Q: The target is a SiaC family regulatory phosphoprotein domain-containing protein, with the sequence: MEPIKLAGTSSHPEIDFDFDANRFFIGGYSYPENVKTFYDPVIDPLNQHLRGLSGATIEFRFAFNYFHSSTAQVLYSLFDRLDNCADAGNTVSIIWLHQADDEDMQEMGADFGDDLDHASFVTQVIEED

The starting minibinder is: SKTAYSPEFERLLRMMAAVEAHPRDRAGVAALRAALEELYETTTSGRDKRRVRRLQAILRKLLAQ

A: All structures here, and all verdicts on stronger, weaker or unchanged binding, are computed rather than measured.

Q: What do R51F, R53N and K61W do together? Binder Arg51 rests on target Tyr76, and Arg53 pairs with target Glu107 and Asp111. Binder Lys61 forms a salt bridge with target Asp102, hydrogen-bonds to the Asn65 backbone and touches Tyr66, Asp104 and Met105.

A: Computed binding goes down sharply. No reliable pose emerges, so the new contacts are unknown. Removing three positive charges, two of them paired with acidic residues, is a plausible cause.

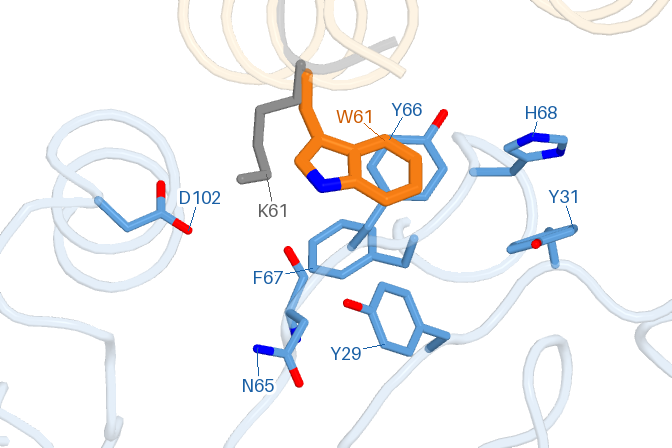
K61W is overlaid on the earlier pose near target Asn65, Tyr66 and Asp102, with the old side chain gray, the new one orange and target residues blue. Only one of the repeated predictions is pictured each time, with dashes for its possible hydrogen bonds; some don't hold up in repeat predictions, and the text doesn't count them.

Q: What about Y5W, R50M and K61P? Binder Tyr5 hydrogen-bonds to target Gln73, Arg50 pairs with target Asp115, and Lys61 with target Asp102.

A: This design is predicted to bind much more weakly and cannot be placed with confidence. Two salt-bridging side chains are gone, and proline, which lacks a backbone amide hydrogen, may disrupt the third helix.

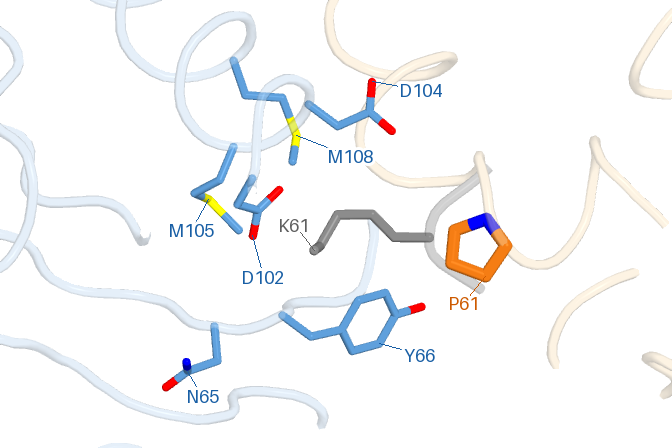
K61P is overlaid on the earlier pose beside target Tyr66, Asp102 and Asp104.

Q: And Y5V, L13P and I58L? Binder Tyr5 and Leu13 touch target Gln73, while Ile58 nestles against target Tyr66, Phe67, His68, Ser69 and Met108.

A: The combination is predicted to be strongly deleterious. Binder Val5 and Pro13 make no lasting contact, and Leu58 misses target Tyr66 and His68. Proline may distort the first helix, and leucine's different branching may fit less well.

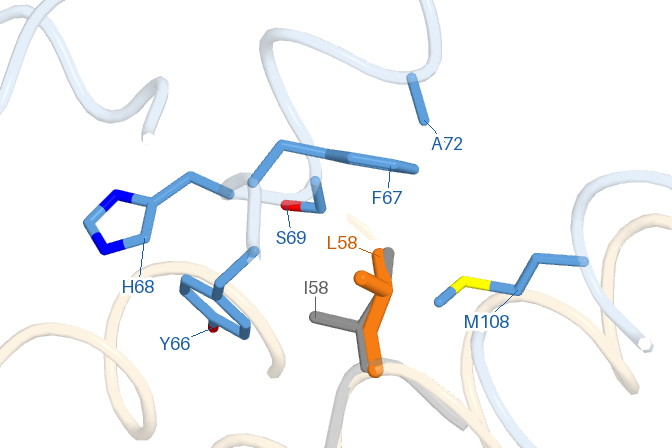
I58L is shown among target Tyr66, Phe67, His68, Ser69 and Met108.

Q: How do R51W and R54Y fare? Both binder arginines lie in the third helix against target Tyr76; Arg54 also hydrogen-bonds to it and touches target Met108 and Phe112.

A: The design is predicted to bind more tightly and becomes the parent, the base for further substitutions. Binder Trp51 covers target Ala72, Gln73 and Tyr76, and Tyr54 meets target Asp111 and Phe112, although binder Tyr5 lets go of target Gln73. The rings probably suit this partly nonpolar surface, but neither can be credited alone.

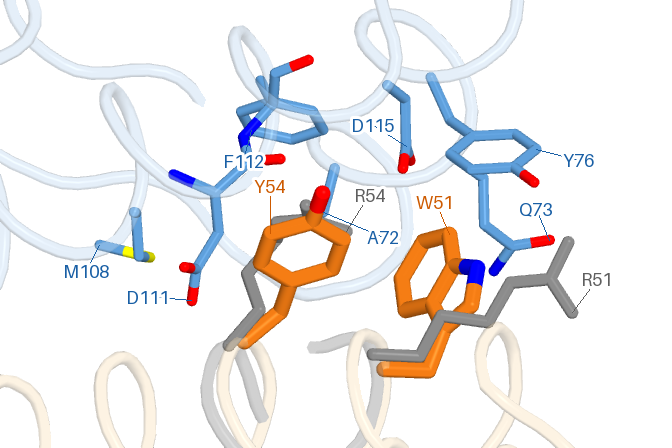
R51W and R54Y are shown with target Gln73, Tyr76, Asp111 and Phe112.

Q: What happens with S6T, E37A and W51R? Binder Ser6 and Glu37 have no stable target partners, while Trp51 covers target Ala72, Gln73 and Tyr76.

A: Computed binding goes down a long way. Of those partners, Arg51 keeps only Tyr76. Binder Tyr54 loses target Asp111, though binder Tyr5 and Leu13 regain target Gln73. Losing the broad ring may hurt in this parent, but the other substitutions could contribute.

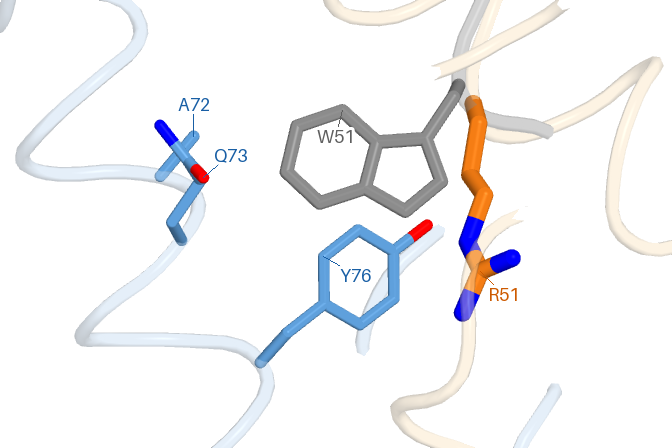
W51R is shown beside target Ala72, Gln73 and Tyr76.

Q: What of E20G, I58L and L62A? Binder Glu20 touches target His68 and hydrogen-bonds to the side chain and backbone of Ser69. Binder Ile58 lies along the same stretch, and Leu62 against target Tyr66.

A: They are predicted to be highly deleterious, leaving no trustworthy pose. All three alter the grip around the target's Tyr66 loop, which probably suffers, and glycine may also loosen the first helix.

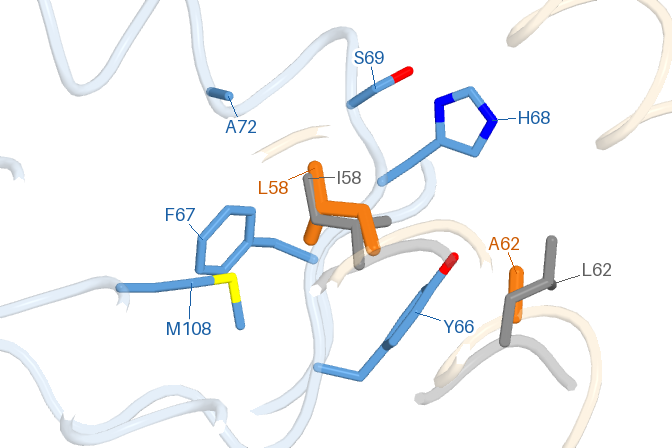
I58L and L62A are overlaid on the parent's pose near target Tyr66, His68 and Met108.

Q: Suppose W51R comes with D48E? Binder Asp48 has no regular target contact, and Trp51 again starts on target Ala72, Gln73 and Tyr76.

A: This design is predicted to bind more weakly. Binder Arg51 touches and hydrogen-bonds to target Tyr76, and binder Lys2 gains salt bridges to target Asp83 and Asp117. Yet Tyr54 again loses target Asp111, suggesting that this tyrosine sits better with tryptophan beside it.

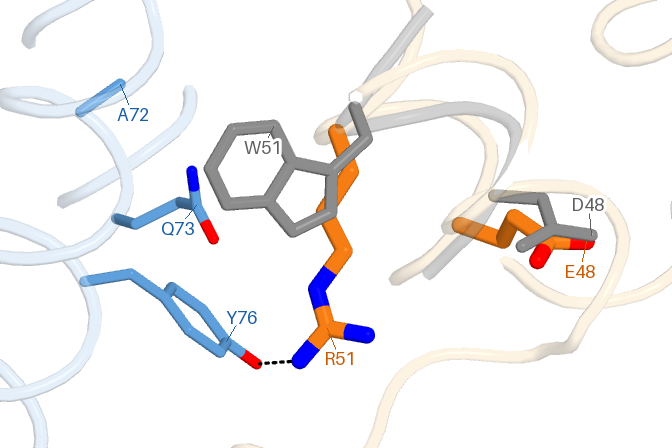
W51R and D48E are shown with target Ala72, Gln73 and Tyr76.

Q: What follows from Y54N and I58D? Binder Tyr54 contacts target Asp111 and Phe112, and Ile58 sits between target Met108 and the Tyr66 loop.

A: Computed binding goes down steeply, and the binder adopts another pose. Its Asn54 hydrogen-bonds to target Ser69 and the Phe67 backbone, and its Asp58 to target Tyr66 and Ser69. These bonds probably cannot repay the lost nonpolar packing and the cost of stripping water from polar groups.

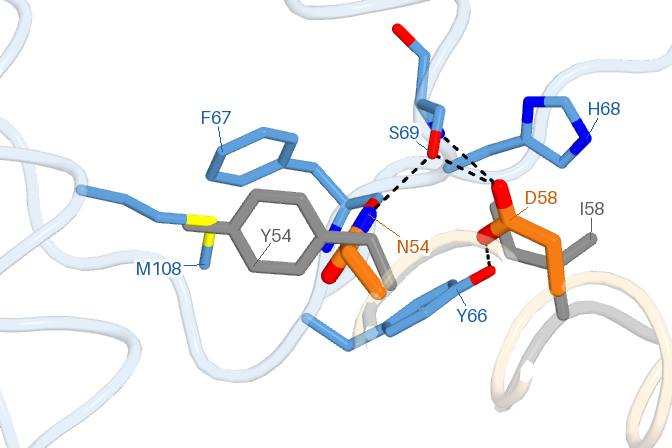
I58D and Y54N appear near target Tyr66, Phe67 and Ser69, with the old binder overlaid on the new pose.

Q: And Y54H with R60Y? Binder Tyr54 touches target Asp111 and Phe112, while Arg60 forms salt bridges with target Asp104 and Glu107.

A: The pair is predicted to be strongly deleterious. In a shifted pose, His54 hydrogen-bonds to target Asp111 and touches Glu107 and Met108 but not Phe112, while binder Tyr60 finds no steady partner. The lost charge pairing is one likely cause.

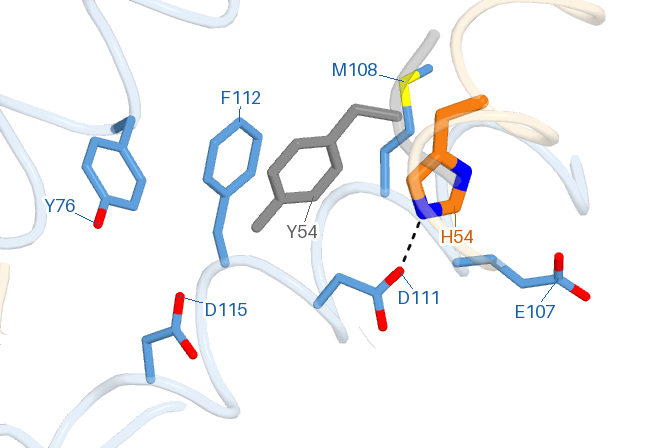
Y54H is shown among target Glu107, Met108, Asp111 and Phe112.

Q: How about R53A, A57T and L62I? Binder Arg53 pairs with target Glu107 and Asp111, Ala57 lies against target Asp104 and Met108, and Leu62 against target Tyr66.

A: The design is predicted to bind far more weakly. The pose moves, Ala53 loses the salt bridges, Thr57 only grazes target Asp104, and Ile62 just brushes target Tyr66 and His68. Threonine may be too bulky for alanine's place, though the lost charge could matter as much.

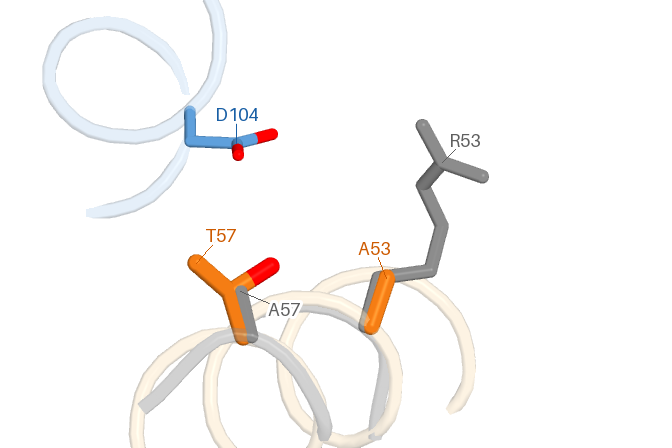
A57T and R53A appear with target Asp104, with the old binder overlaid on the new pose.

Q: What do G28A, W51R and Y54I give? Binder Gly28 has no steady target contact, Trp51 covers target Ala72, Gln73 and Tyr76, and Tyr54 meets target Asp111 and Phe112.

A: Computed binding goes up, making this the new parent. Binder Ile54 reaches target Tyr76 and Met108 as well as Asp111 and Phe112, while Arg51 touches just target Tyr76. Binder Lys2 gains target Asp83, Asp117 and the Asp115 backbone, although Arg53 loses target Glu107. Since the earlier W51R designs lose ground, isoleucine's fit in the nonpolar patch is a likely explanation, but Ala28 may also steady the binder's second helix.

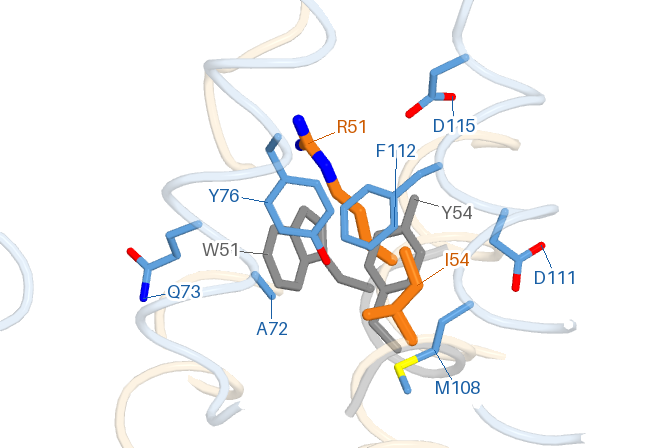
Y54I and W51R are shown with target Tyr76, Met108, Asp111 and Phe112.

Q: What is the effect of E20K and L62Q? Binder Glu20 touches target His68 and hydrogen-bonds to Ser69, and Leu62 leans on target Tyr66.

A: They are predicted to be deleterious. Binder Lys20 keeps only target His68, and Gln62 scarcely reaches target Tyr66. Lysine's side chain cannot accept hydrogen bonds as glutamate's does, which may explain part of the loss.

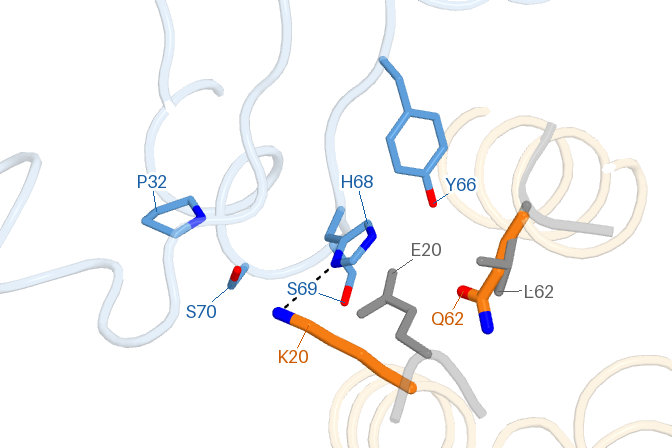
E20K and L62Q are shown near target Tyr66, His68 and Ser69.

Q: And M16Y with R60N? Binder Met16 touches target Ser69, and Arg60 bridges target Asp104 and Glu107.

A: Computed binding goes down sharply. Binder Tyr16 still touches target Ser69, but Asn60 only skims target Asp104, and Ile54 loses target Tyr76. Short, neutral asparagine cannot form the salt bridges, so the loss of Arg60 is again a likely factor.

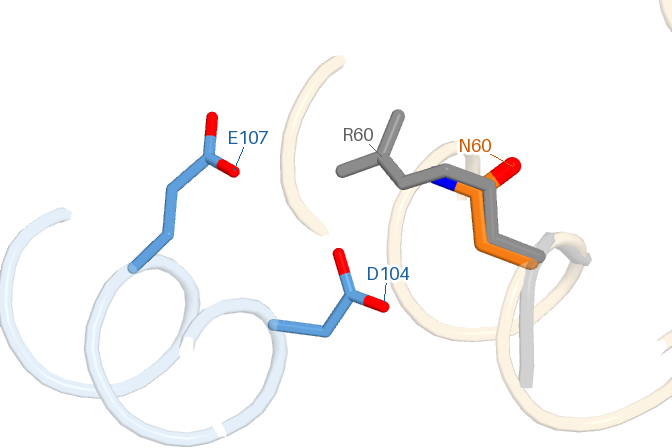
R60N is shown with target Asp104 and Glu107.

Q: What about E20Y, K61Q and Q65E? Binder Glu20 hydrogen-bonds to target Ser69, Lys61 pairs with target Asp102, and Gln65 grazes target Tyr66.

A: This design is predicted to bind more weakly. Binder Tyr20 keeps the bond to target Ser69's backbone but not its side chain. Binder Gln61 hydrogen-bonds to target Asp102 and loses Met105, while Glu65 has no stable target partner. Neutral replacements at 20 and 61 seem to preserve the interactions only in part.

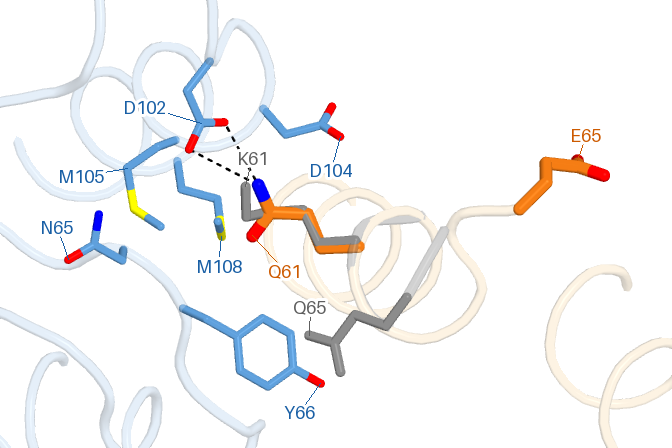
K61Q and Q65E are shown near target Tyr66, Asp102 and Met105.

Q: How do K2R and E20F fare? Binder Lys2 touches target Asp80, pairs with Asp83 and Asp117, and bonds to the Asp115 backbone; binder Glu20 holds target His68 and Ser69.

A: Computed binding goes down. Binder Arg2 adds a salt bridge to target Asp80 but drops the backbone bond. Binder Phe20 touches target His68 and Ser69 without hydrogen bonds, a loss that probably outweighs the added bridge.

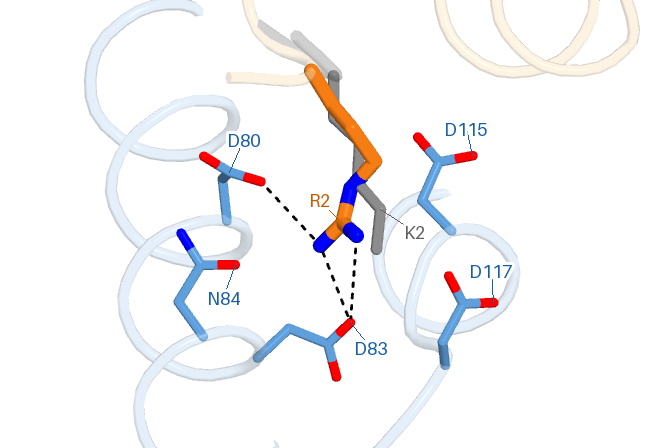
K2R is shown among target Asp80, Asp83, Asp115 and Asp117.

Q: And G46E with Q56M? Both binder positions lie in the third helix, without consistent target contact.

A: The substitutions are predicted to be about neutral, and the parent stays. Neither new side chain engages the target, which likely explains the tolerance.

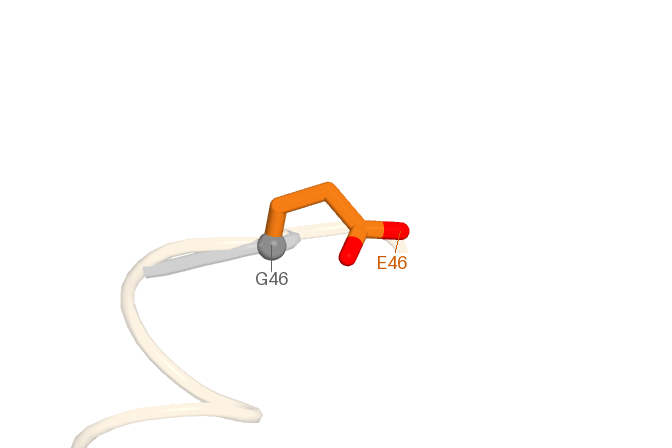
G46E is shown with no target residue close enough to draw.

Q: Which design comes out best overall?

A: The one carrying G28A and R54I relative to the start, with position 51 back to arginine. It is predicted to bind much more tightly than the starting design, and its sequence is: SKTAYSPEFERLLRMMAAVEAHPRDRAAVAALRAALEELYETTTSGRDKRRVRILQAILRKLLAQ

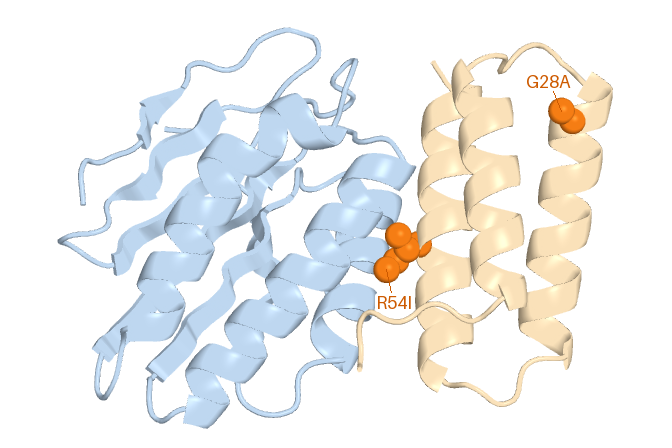
The final complex shows the target in pale blue, the binder in pale orange, and side chains that differ from the start as orange spheres.

Q: What does this target want from a binder?

A: The predictions favor a nonpolar center edged with positive charge, though the substitutions come in groups, so individual roles are inferred. Binder Ile54 fits target Tyr76, Met108 and Phe112, while binder Ile58 and Leu62 cover the target's Tyr66 loop, with the binder's small Ala57 alongside. Around them, binder Lys2, Arg50, Arg53, Arg60 and Lys61 pair with acidic target residues, and binder Glu20 accepts hydrogen bonds from target Ser69.

The predictions disfavor designs that neutralize those third-helix charges, replace Glu20, put small polar residues at 54 and 58, or insert proline into a helix. Even conservative changes at 57, 58 and 62 deserve caution, and tryptophan at 51 appears useful beside Tyr54 but dispensable with Ile54.